# Designing a nanobody against a Solanaceae DNA helicase

The target is an ATP-dependent DNA helicase from Solanaceae, or possibly one domain of it: MSMKVSVEDYEAQSKLNHEQAQAFKTILHSVDSGTTGLYFVDGPGGIRKIFLYRALLANVRSRGMIALATVTSGVAAAILPGGRTARSRFDIPLQTNDTTMTKMSKQSGVAKLIRQAKLIIWDEVPMAKRQTIETVDGSFHDIMDVNVPFGGKVMVFGGDFRQVLSVVPKSTRAETVNASLVKSYLWPLMEKIHFTTNMRARADPNFSNFLLR

The starting binder is a nanobody: QVQLQESGGGLVQPGGSLRLSCAASGFTISDSDMSWVRQAPGEGREWVSDILYNGGITFYADSVKGRFTIARDNVKNTLYLLMDSLKSDDTAVYYCARDNPTRVRPLDEQYIHWGQGTQVTVSS

Predicted starting complex, target first:
């Protein structure tokens, strides 16, 4: 397999600061050792998370391994190399509830790709409902035939819950939080990686403390 | 017993060059991420550069990008820092350090082994 690293990917790697470099090497060690690793990269949308994601994707792909870039919304998918929406990447049904099982066939191209992937990035995950993320977890157990989170894959989630909550009415914020990843059984299993550059003051310290839990 | 021994420091004029070496014993250097960290007089430690065990991927602090190069020789079990275009702000004790990145941690908790350091002084 011939792997090309674009000029943009080289530039992303060179722009990592110390915090991003530590995140990069921690995640890459999980990939290299084959150990389960669940990470949530906390921070405002923008260049710093994108540089980390591009550096990880470039490194893993340059070794002839499969790394998948996934975003909850379709608008952001175009920013990441080979990015796809979560619905497309994971073959998520249009309607999902607590009892709905994803119908991803073990013989499908999607399932085959997921089995082969060494790294899966899912950005803007706060925009997804908790149940959607948990349904994908369950599908990975089935595809991988292992009963560990996401079938033992190295998962890098990203997002900024402050961004999502700032655009919903105050009267619906409790419902939004309750439906979000922070209330999932998956949340305590994730290592939270906080990018602290420009961390002088947050607009809502109480809300920030809630997310850091 | 793991040991890291730095050498190659000294006095140099601004614009000059130095090559620092860090001889490793008690472990195979290619099994670990390795770092250079520096400490100027009266200041905290500042990360300088990393080299990853699995293919020589490197990272640099903004203050040294384009001027410093981290490298290693796995046969000699030695880490290097090639420093060019030195400035007075580069004056510091330089440490090599062995990383064990099982989690993201603060700088002073990230390294399991440290060398004793080598002094670099840049002055006219």
């Amino acid at each position: 397999m011939s792997m090309k690293v674009s000029v943009e990917d080289y530039e992303a790697q060179s722009k990592l600061n110390h915090e991003q470099a530590q995140a990069f090497k921690t995640i890459l060690h999980s990939v290299d050792s084959g150990t389960t690793g669940l990470y949530f990269v906390d921070g405002p949308g923008g260049i710093r998370k994108i540089f980390l994601y591009r550096a990880l994707l470039a490194n893993v792909r340059s070794r002839g391994m499969i790394a998948l870039a996934t975003v909850t919304s379709g608008v952001a998918a175009a920013i990441l190399p080979g990015g796809r929406t979560a619905r497309s990447r994971f073959d998520i049904p249009l309607q999902t509830n607590d009892t709905t099982m994803t119908k991803m066939s073990k013989q499908s191209g999607v399932a085959k790709l997921i089995r082969q992937a060494k790294l899966i990035i899912w950005d803007e995950v706060p925009m997804a409902k908790r149940q959607t993320i948990e349904t994908v977890d369950g599908s990975f157990h089935d595809i991988m035939d292992v009963n560990v989170p996401f079938g033992g894959k190295v998962m890098v989630f990203g997002g900024d819950f402050r961004q999502v909550l700032s655009v919903v009415p105050k009267s619906t914020r409790a419902e939004t939080v309750n439906a979000s990843l922070v209330k999932s059984y998956l949340w305590p299993l994730m290592e939270k990686i906080h990018f602290t550059t420009n961390m002088r003051a947050r607009a809502d310290p109480n809300f920030s403390n809630f997310l850091l839990r | 017993q793991v040991q890291l021994q730095e050498s190659g420091g000294g006095l140099v004029q601004p614009g000059g060059s130095l090559r620092l070496s860090c001889a490793a014993s008690g472990f195979t250097i290619s099994d670990s991420d390795m770092s250079w960290v520096r400490q100027a007089p009266g200041e905290g430690r500042e990360w300088v550069s990393d080299i990853l065990y699995n293919g020589g991927i490197t990272f640099y602090a903004d203050s040294v990008k384009g001027r410093f190069t981290i490298a290693r020789d796995n046969v000699k079990n030695t880490l290097y820092l090639l420093m060019d275009s030195l400035k007075s702000d580069d004056t510091a004790v330089y440490y090599c350090a062995r990383d064990n990145p099982t989690r993201v941690r603060p700088l002073d908790e990230q390294y399991i082994h440290w060398g004793q350091g080598t002094q670099v002084t840049v002055s006219s």

The site is mostly helical, spanning target Q13 to D32 and taking in N59, R63 and the strand residues E191 and I193. Binder D50 and D99 form salt bridges with target K25. In the binder's CDR2 loop, I57 and F59 lie against target F24, while V104 in CDR3 reaches the strand.

All structures and binding effects here are computed predictions, not experimental measurements. Numbering is sequential along each chain, with no antibody scheme. Every edit is made in the binder, on the current lead, which at first is the starting design.

## Round 1

What follows from N to Y at position 54 and V to I at position 104?

Prediction: The variant is a poorer predicted binder. In the current lead, N54 grazes target D32 and R63, while binder V104 rests on target Q22 and I193 and makes a backbone hydrogen bond to E191. Both replacements add bulk, but the variant cannot be placed reliably, so the cause stays open. Neither edit is kept.

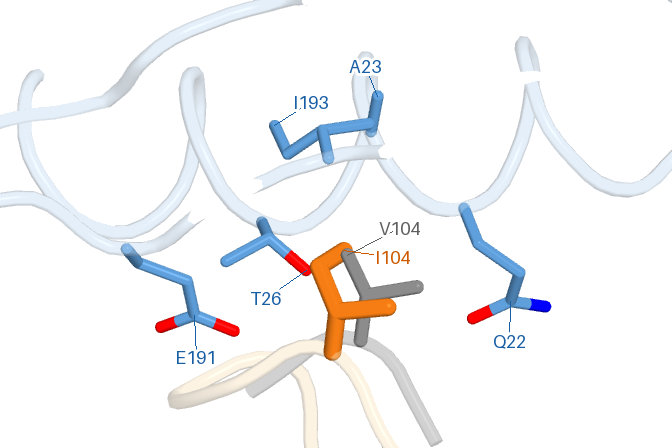
V to I at position 104, with the old side chain gray, the new one orange, and target Q22, A23, T26, E191 and I193 blue. Each close-up shows one of several predicted models, with close polar atoms joined by dashes; some don't hold up in repeat predictions, and the text doesn't count them.

## Round 2

How about L to D at position 52, N to S at position 54 and P to Q at position 101?

Prediction: These edits are expected to reduce affinity and are dropped. Binder L52 lies along target K25, and binder P101 against target H29. Polar replacements may sacrifice that packing, even though aspartate could attract lysine. The new geometry is uncertain.

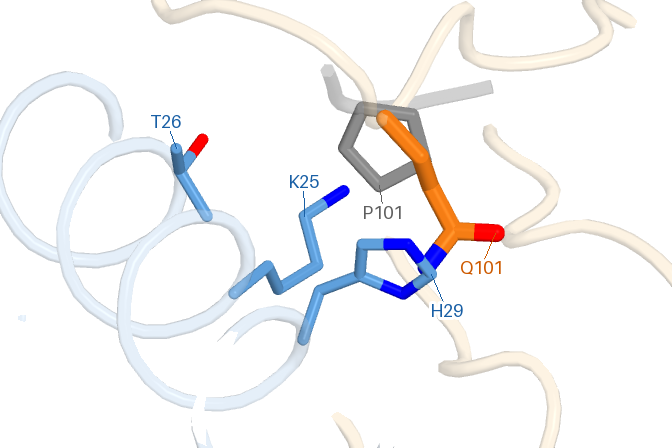
P to Q at position 101, beside target K25, T26 and H29.

## Round 3

What do T to S at position 58 and R to S at position 105 do?

Prediction: By the model, binding becomes less likely, so the current lead stays. Neither original residue touches the target consistently, and the variant has no dependable placement. The contacts do not explain this result.

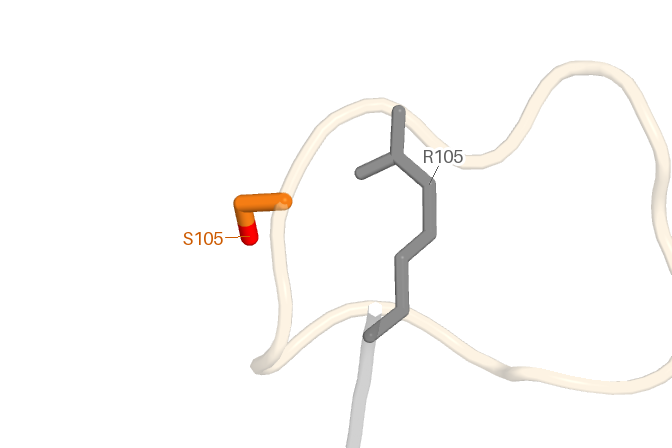
R to S at position 105, overlaid on the earlier pose, with no target residue near enough to draw.

## Round 4

What if we combine D to T at position 33, S to Q at position 35 and R to D at position 103?

Prediction: Expected affinity falls, and the edits are set aside. Binder D33, in CDR1, hydrogen-bonds to target H29, binder S35 skims target K25, and binder R103 leans on target E191. An aspartate at 103 might repel that glutamate, though no reliable structure confirms it.

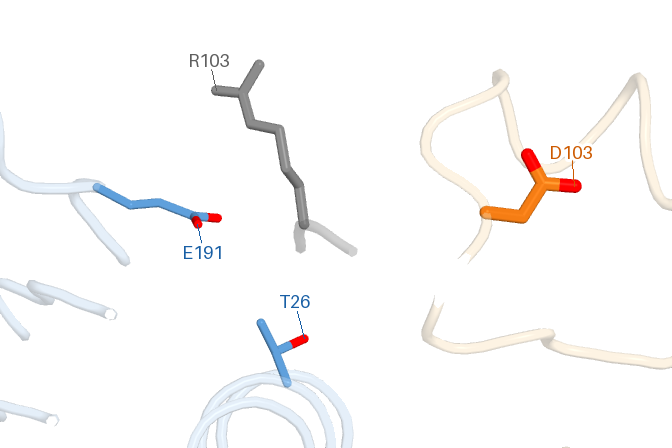
R to D at position 103, overlaid on the earlier pose near target T26 and E191.

## Round 5

How does the design fare with S to Y at position 35, Y to H at position 53 and I to L at position 57?

Prediction: It is a poorer predicted binder and is not kept. Binder Y53 sits against target H29 and hydrogen-bonds to target D32, while binder I57 meets target F24. Histidine may lack the reach, leucine may fit differently, or the new tyrosine may crowd target K25. The arrangement is too uncertain to tell.

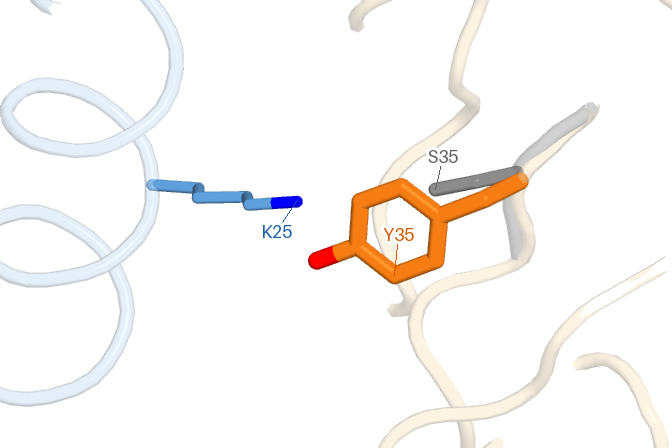
S to Y at position 35, overlaid on the earlier pose beside target K25.

## Round 6

What comes of T to N at position 102, R to G at position 105 and Q to I at position 110?

Prediction: The variant is less likely to bind, by the model, and the current lead stands. Binder T102 and Q110 only brush target T26 and Q22, respectively, and binder R105 has no steady partner. With the variant's position unresolved, these marginal contacts explain little.

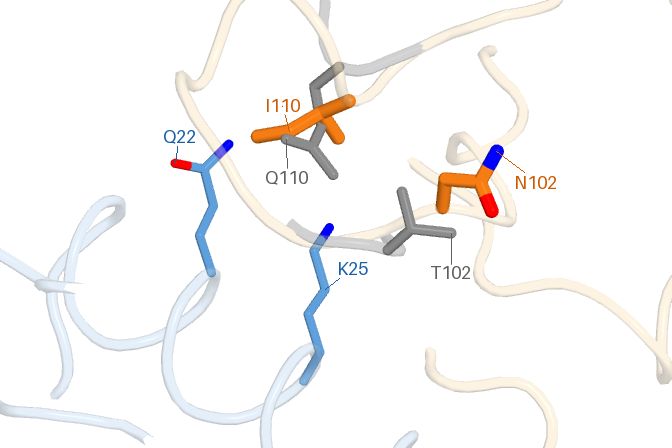
Q to I at position 110 and T to N at position 102, overlaid on the earlier pose near target Q22 and K25.

## Round 7

What would you expect from L to G at position 52, R to Q at position 105 and Y to P at position 111?

Prediction: The set is expected to reduce affinity and is discarded. Glycine removes the side chain that meets target K25. Binder Y111 hardly reaches target H18, but proline could distort CDR3. Both explanations are inferences, since no convincing complex emerges.

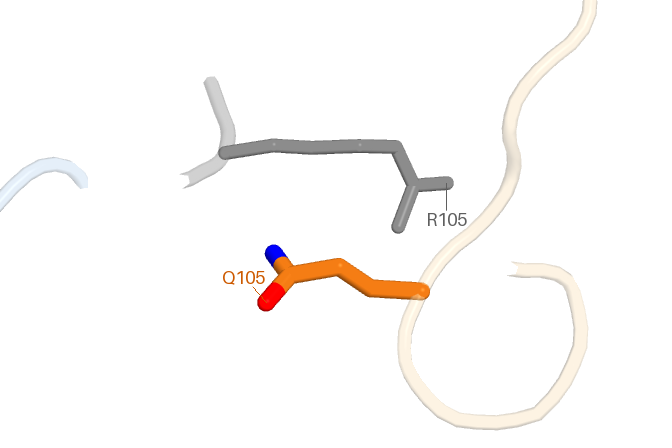
R to Q at position 105, overlaid on the earlier pose, with no target residue within drawing range.

## Round 8

What happens with D to S at position 99 and R to G at position 105?

Prediction: A poorer predicted binder results, and neither edit carries forward. Binder D99 pairs with the positive charge of target K25, a salt bridge that neutral serine cannot make. That loss is a plausible cause, but the edit is not tested alone and the variant's placement is unclear.

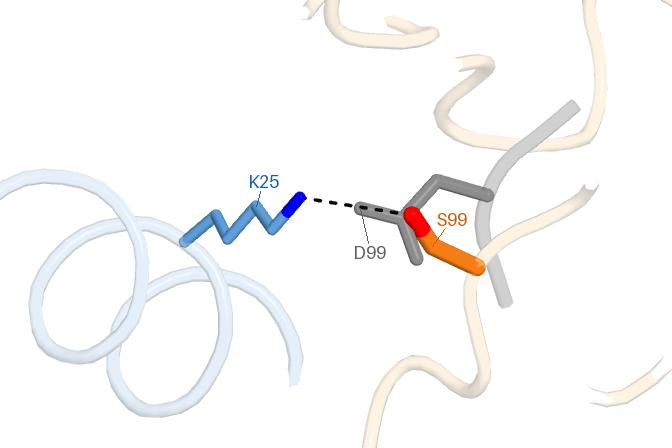
D to S at position 99, beside target K25.

## Round 9

Where do G to T at position 56, P to L at position 101 and Q to E at position 110 take us?

Prediction: Modelled binding is less likely, leaving the current lead unchanged. Of these binder residues, only P101 has a firm contact, with target H29. Its rigid ring may also shape CDR3 in a way leucine cannot, although the new contacts are unknown.

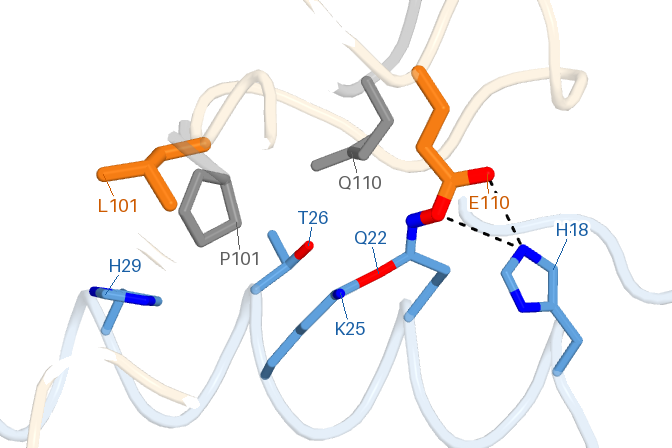
Q to E at position 110 and P to L at position 101, with target H18, Q22, K25, T26 and H29.

## Round 10

What is the effect of F to Y at position 59 with P to Q at position 101?

Prediction: The pair is expected to reduce affinity and is dropped. Binder F59 nestles among target Q13, L16, A21 and F24, a largely nonpolar patch that may not suit an added hydroxyl. Yet binder P101 is also replaced again, and no trustworthy structure separates the two effects.

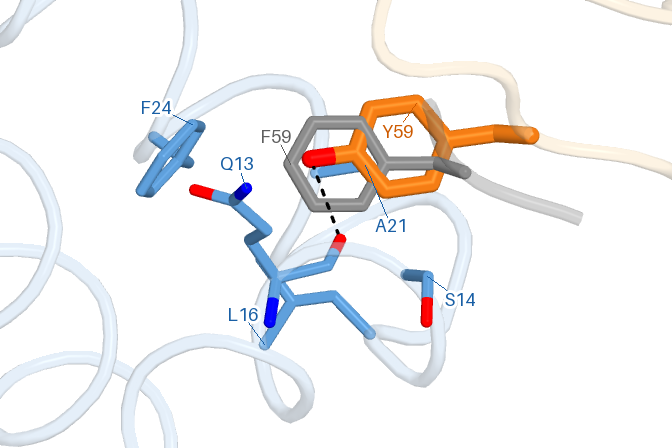
F to Y at position 59, among target Q13, S14, L16, A21 and F24.

## Round 11

How do N to D at position 54 and I to V at position 57 play out?

Prediction: This is a poorer predicted binder, so the starting design remains the current lead. Aspartate would put a negative charge near both target D32 and R63, and valine offers target F24 less surface. Either might matter, but the variant settles into no clear position.

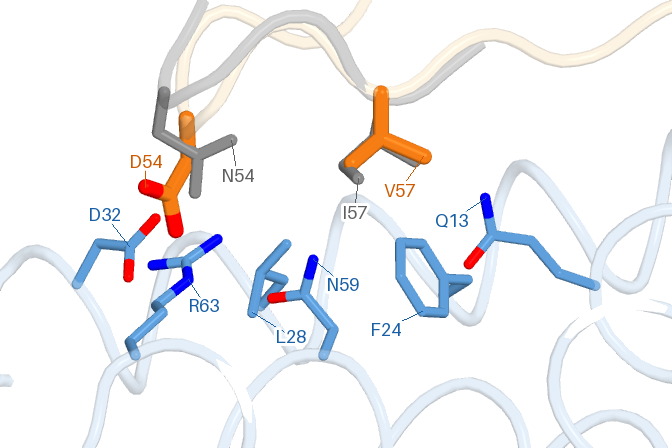
N to D at position 54 and I to V at position 57, overlaid on the earlier pose near target F24, L28, D32 and R63.

## Round 12

What about L to F at position 52 with N to Y at position 54?

Prediction: The variant is a far better predicted binder and becomes the current lead. Where binder L52 meets only target K25, F52 spreads across target F24, K25 and L28. Binder Y54 turns a glancing touch with target R63 into packing. Elsewhere, binder D33 gains contact with target K25, and binder P101 a backbone hydrogen bond to target T26.

Flat aromatic rings plausibly suit this surface of nonpolar residues and long lysine and arginine side chains. The same tyrosine appears in the poorer variant of round 1, which hints that F52 matters, but neither edit is isolated.

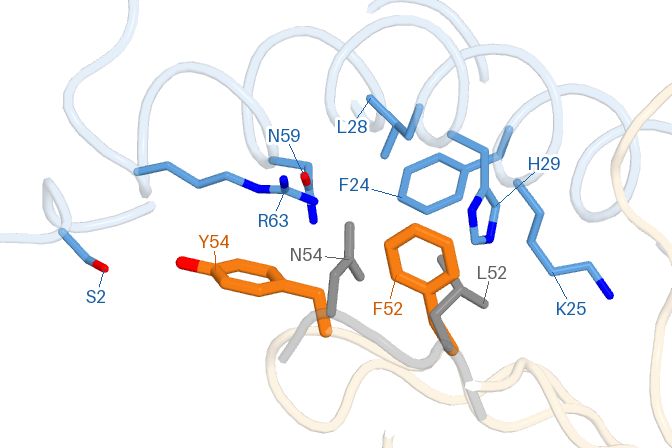
L to F at position 52 and N to Y at position 54, with target F24, K25, L28, H29, N59 and R63.

## Round 13

What follows from Y to T at position 53 and Q to S at position 110?

Prediction: By the model, binding is far less likely, and both edits are rejected. In the current lead, Y53 lies against target H29 and D32 and hydrogen-bonds to the latter, while binder Q110 now touches and hydrogen-bonds to target Q22. The shorter replacements probably cannot span those gaps, and no credible complex is found.

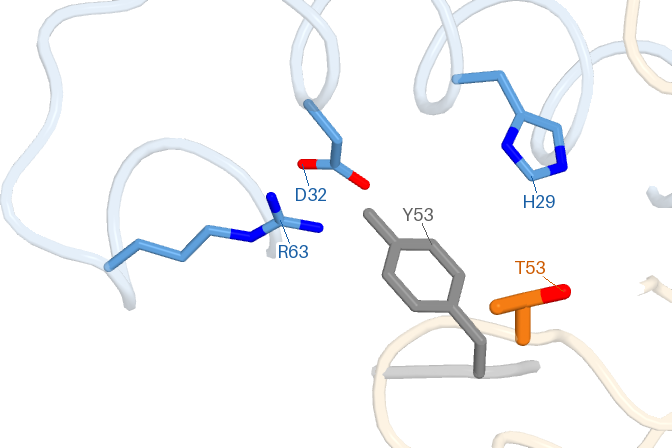
Y to T at position 53, near target H29, D32 and R63.

## Round 14

What do we get from R to K at position 103, V to I at position 104 and L to F at position 107?

Prediction: Together they are expected to enhance affinity, and all three join the current lead. Binder K103, like the arginine it replaces, only skims target T26 and E191. Binder I104 keeps the contact with target I193 and the backbone hydrogen bond to E191, while trading packing against target Q22 and A23 for T26 and E191. Binder F107 settles against target H18, which leucine scarcely reaches.

Fuller packing may explain the gain, though no single edit can claim it. Isoleucine at 104 also appears in round 1, so an edit from a losing combination can still belong to a winning one.

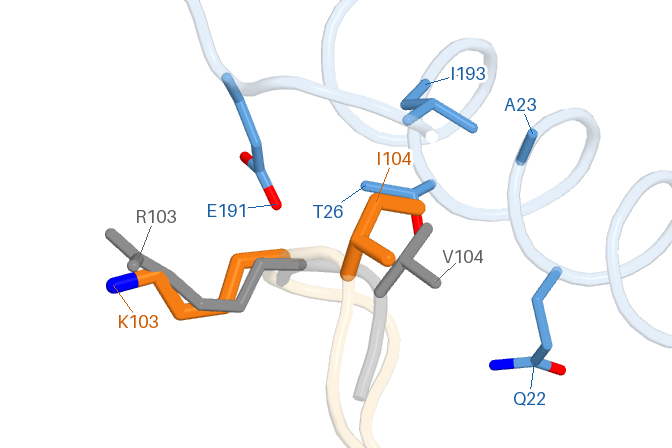
V to I at position 104 and R to K at position 103, overlaid near target Q22, A23, T26, E191 and I193.

## Round 15

How does the design respond to F to P at position 52 and F to M at position 107?

Prediction: It becomes a far poorer predicted binder, so both phenylalanines stay. The edits remove the ring covering target F24, K25 and L28 and the ring against target H18. Proline may also strain the CDR2 backbone, although the variant's geometry is unresolved.

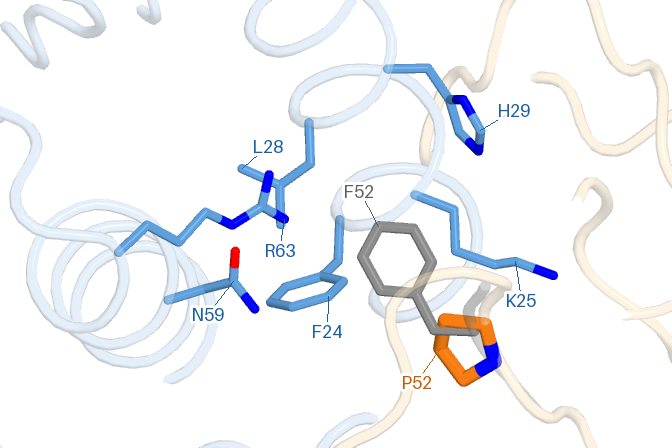
F to P at position 52, overlaid on the earlier pose near target F24, K25 and L28.

## Round 16

What happens with Y to L at position 53 and Y to Q at position 111?

Prediction: These edits are expected to reduce affinity sharply and are not kept. Leucine has neither the ring that meets target H29 nor a hydroxyl to offer target D32. Binder Y111 only grazes target H18, so position 53 is the likelier cause, though no reliable placement supports that reading.

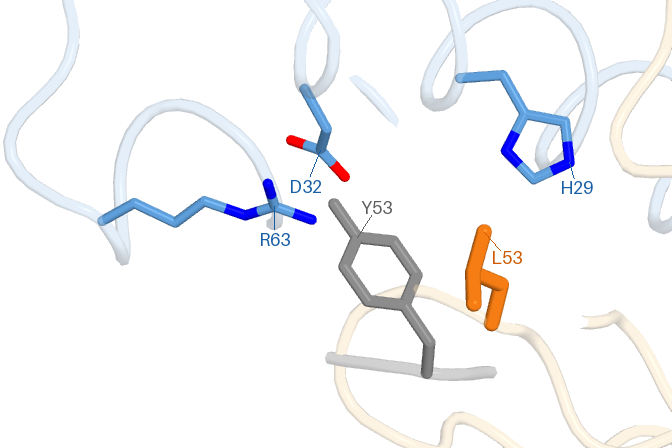
Y to L at position 53, near target H29, D32 and R63.

## Round 17

What would you expect from F to M at position 52 and F to W at position 107?

Prediction: The variant is less likely to bind, by the model, and the current lead holds. Binder M52 still touches target F24, K25 and L28, and binder W107 still meets target H18, but the nanobody shifts. Its I104 gains contact with target Y39, while hydrogen bonds from binder P101 to target T26 and from binder Q110 to target H18 disappear. Side chains can apparently keep their own partners yet disturb the fit elsewhere.

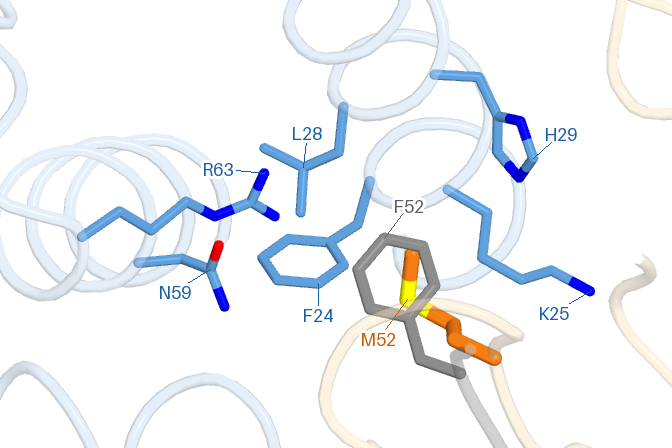
F to M at position 52, with target F24, K25, L28, H29, N59 and R63.

## The resulting design

The best design overall comes from round 14 and carries F52, Y54, K103, I104 and F107. It is a far better predicted binder than the start, with moderate confidence in its modelled interface.

Its sequence is: QVQLQESGGGLVQPGGSLRLSCAASGFTISDSDMSWVRQAPGEGREWVSDIFYYGGITFYADSVKGRFTIARDNVKNTLYLLMDSLKSDDTAVYYCARDNPTKIRPFDEQYIHWGQGTQVTVSS

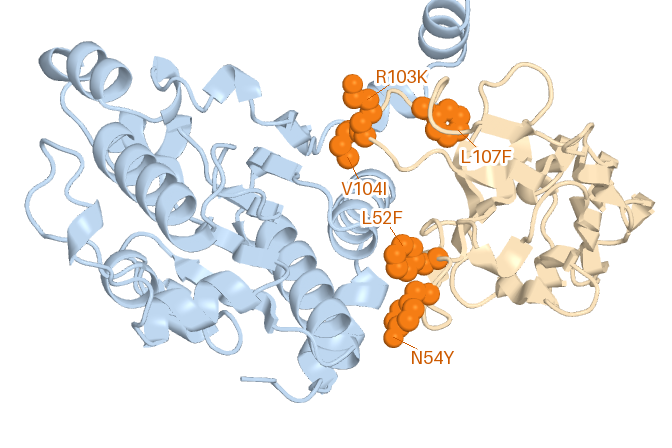
The whole final complex, with the target pale blue, the binder pale orange and side chains that differ from the start as orange spheres.

## What this target wants from a binder

The predictions favor an aromatic CDR2 against the target's helices. Binder F52 covers target F24, K25 and L28, binder Y53 engages target H29 and D32, and binder Y54 lies on target R63. Binder I57 and F59 supply nonpolar surface around target F24. Acidic side chains complement this packing, with binder D50 and D99 pairing with target K25 and binder D33 hydrogen-bonding to target H29.

In CDR3, the favored design has proline at 101 by target T26 and H29, a branched nonpolar residue at 104 against the target strand, phenylalanine at 107 on target H18, and glutamine at 110 reaching target H18 and Q22. From the binder's framework, W47 also meets target H18, and K65 hydrogen-bonds to the backbone of target S14.

The predictions disfavor variants that put glycine, aspartate or proline at binder position 52, shorten Y53, replace P101 or remove the charge of D99. Even methionine at 52 with tryptophan at 107 falls short of the two phenylalanines. Because every round combines edits, these preferences are best supported as combinations.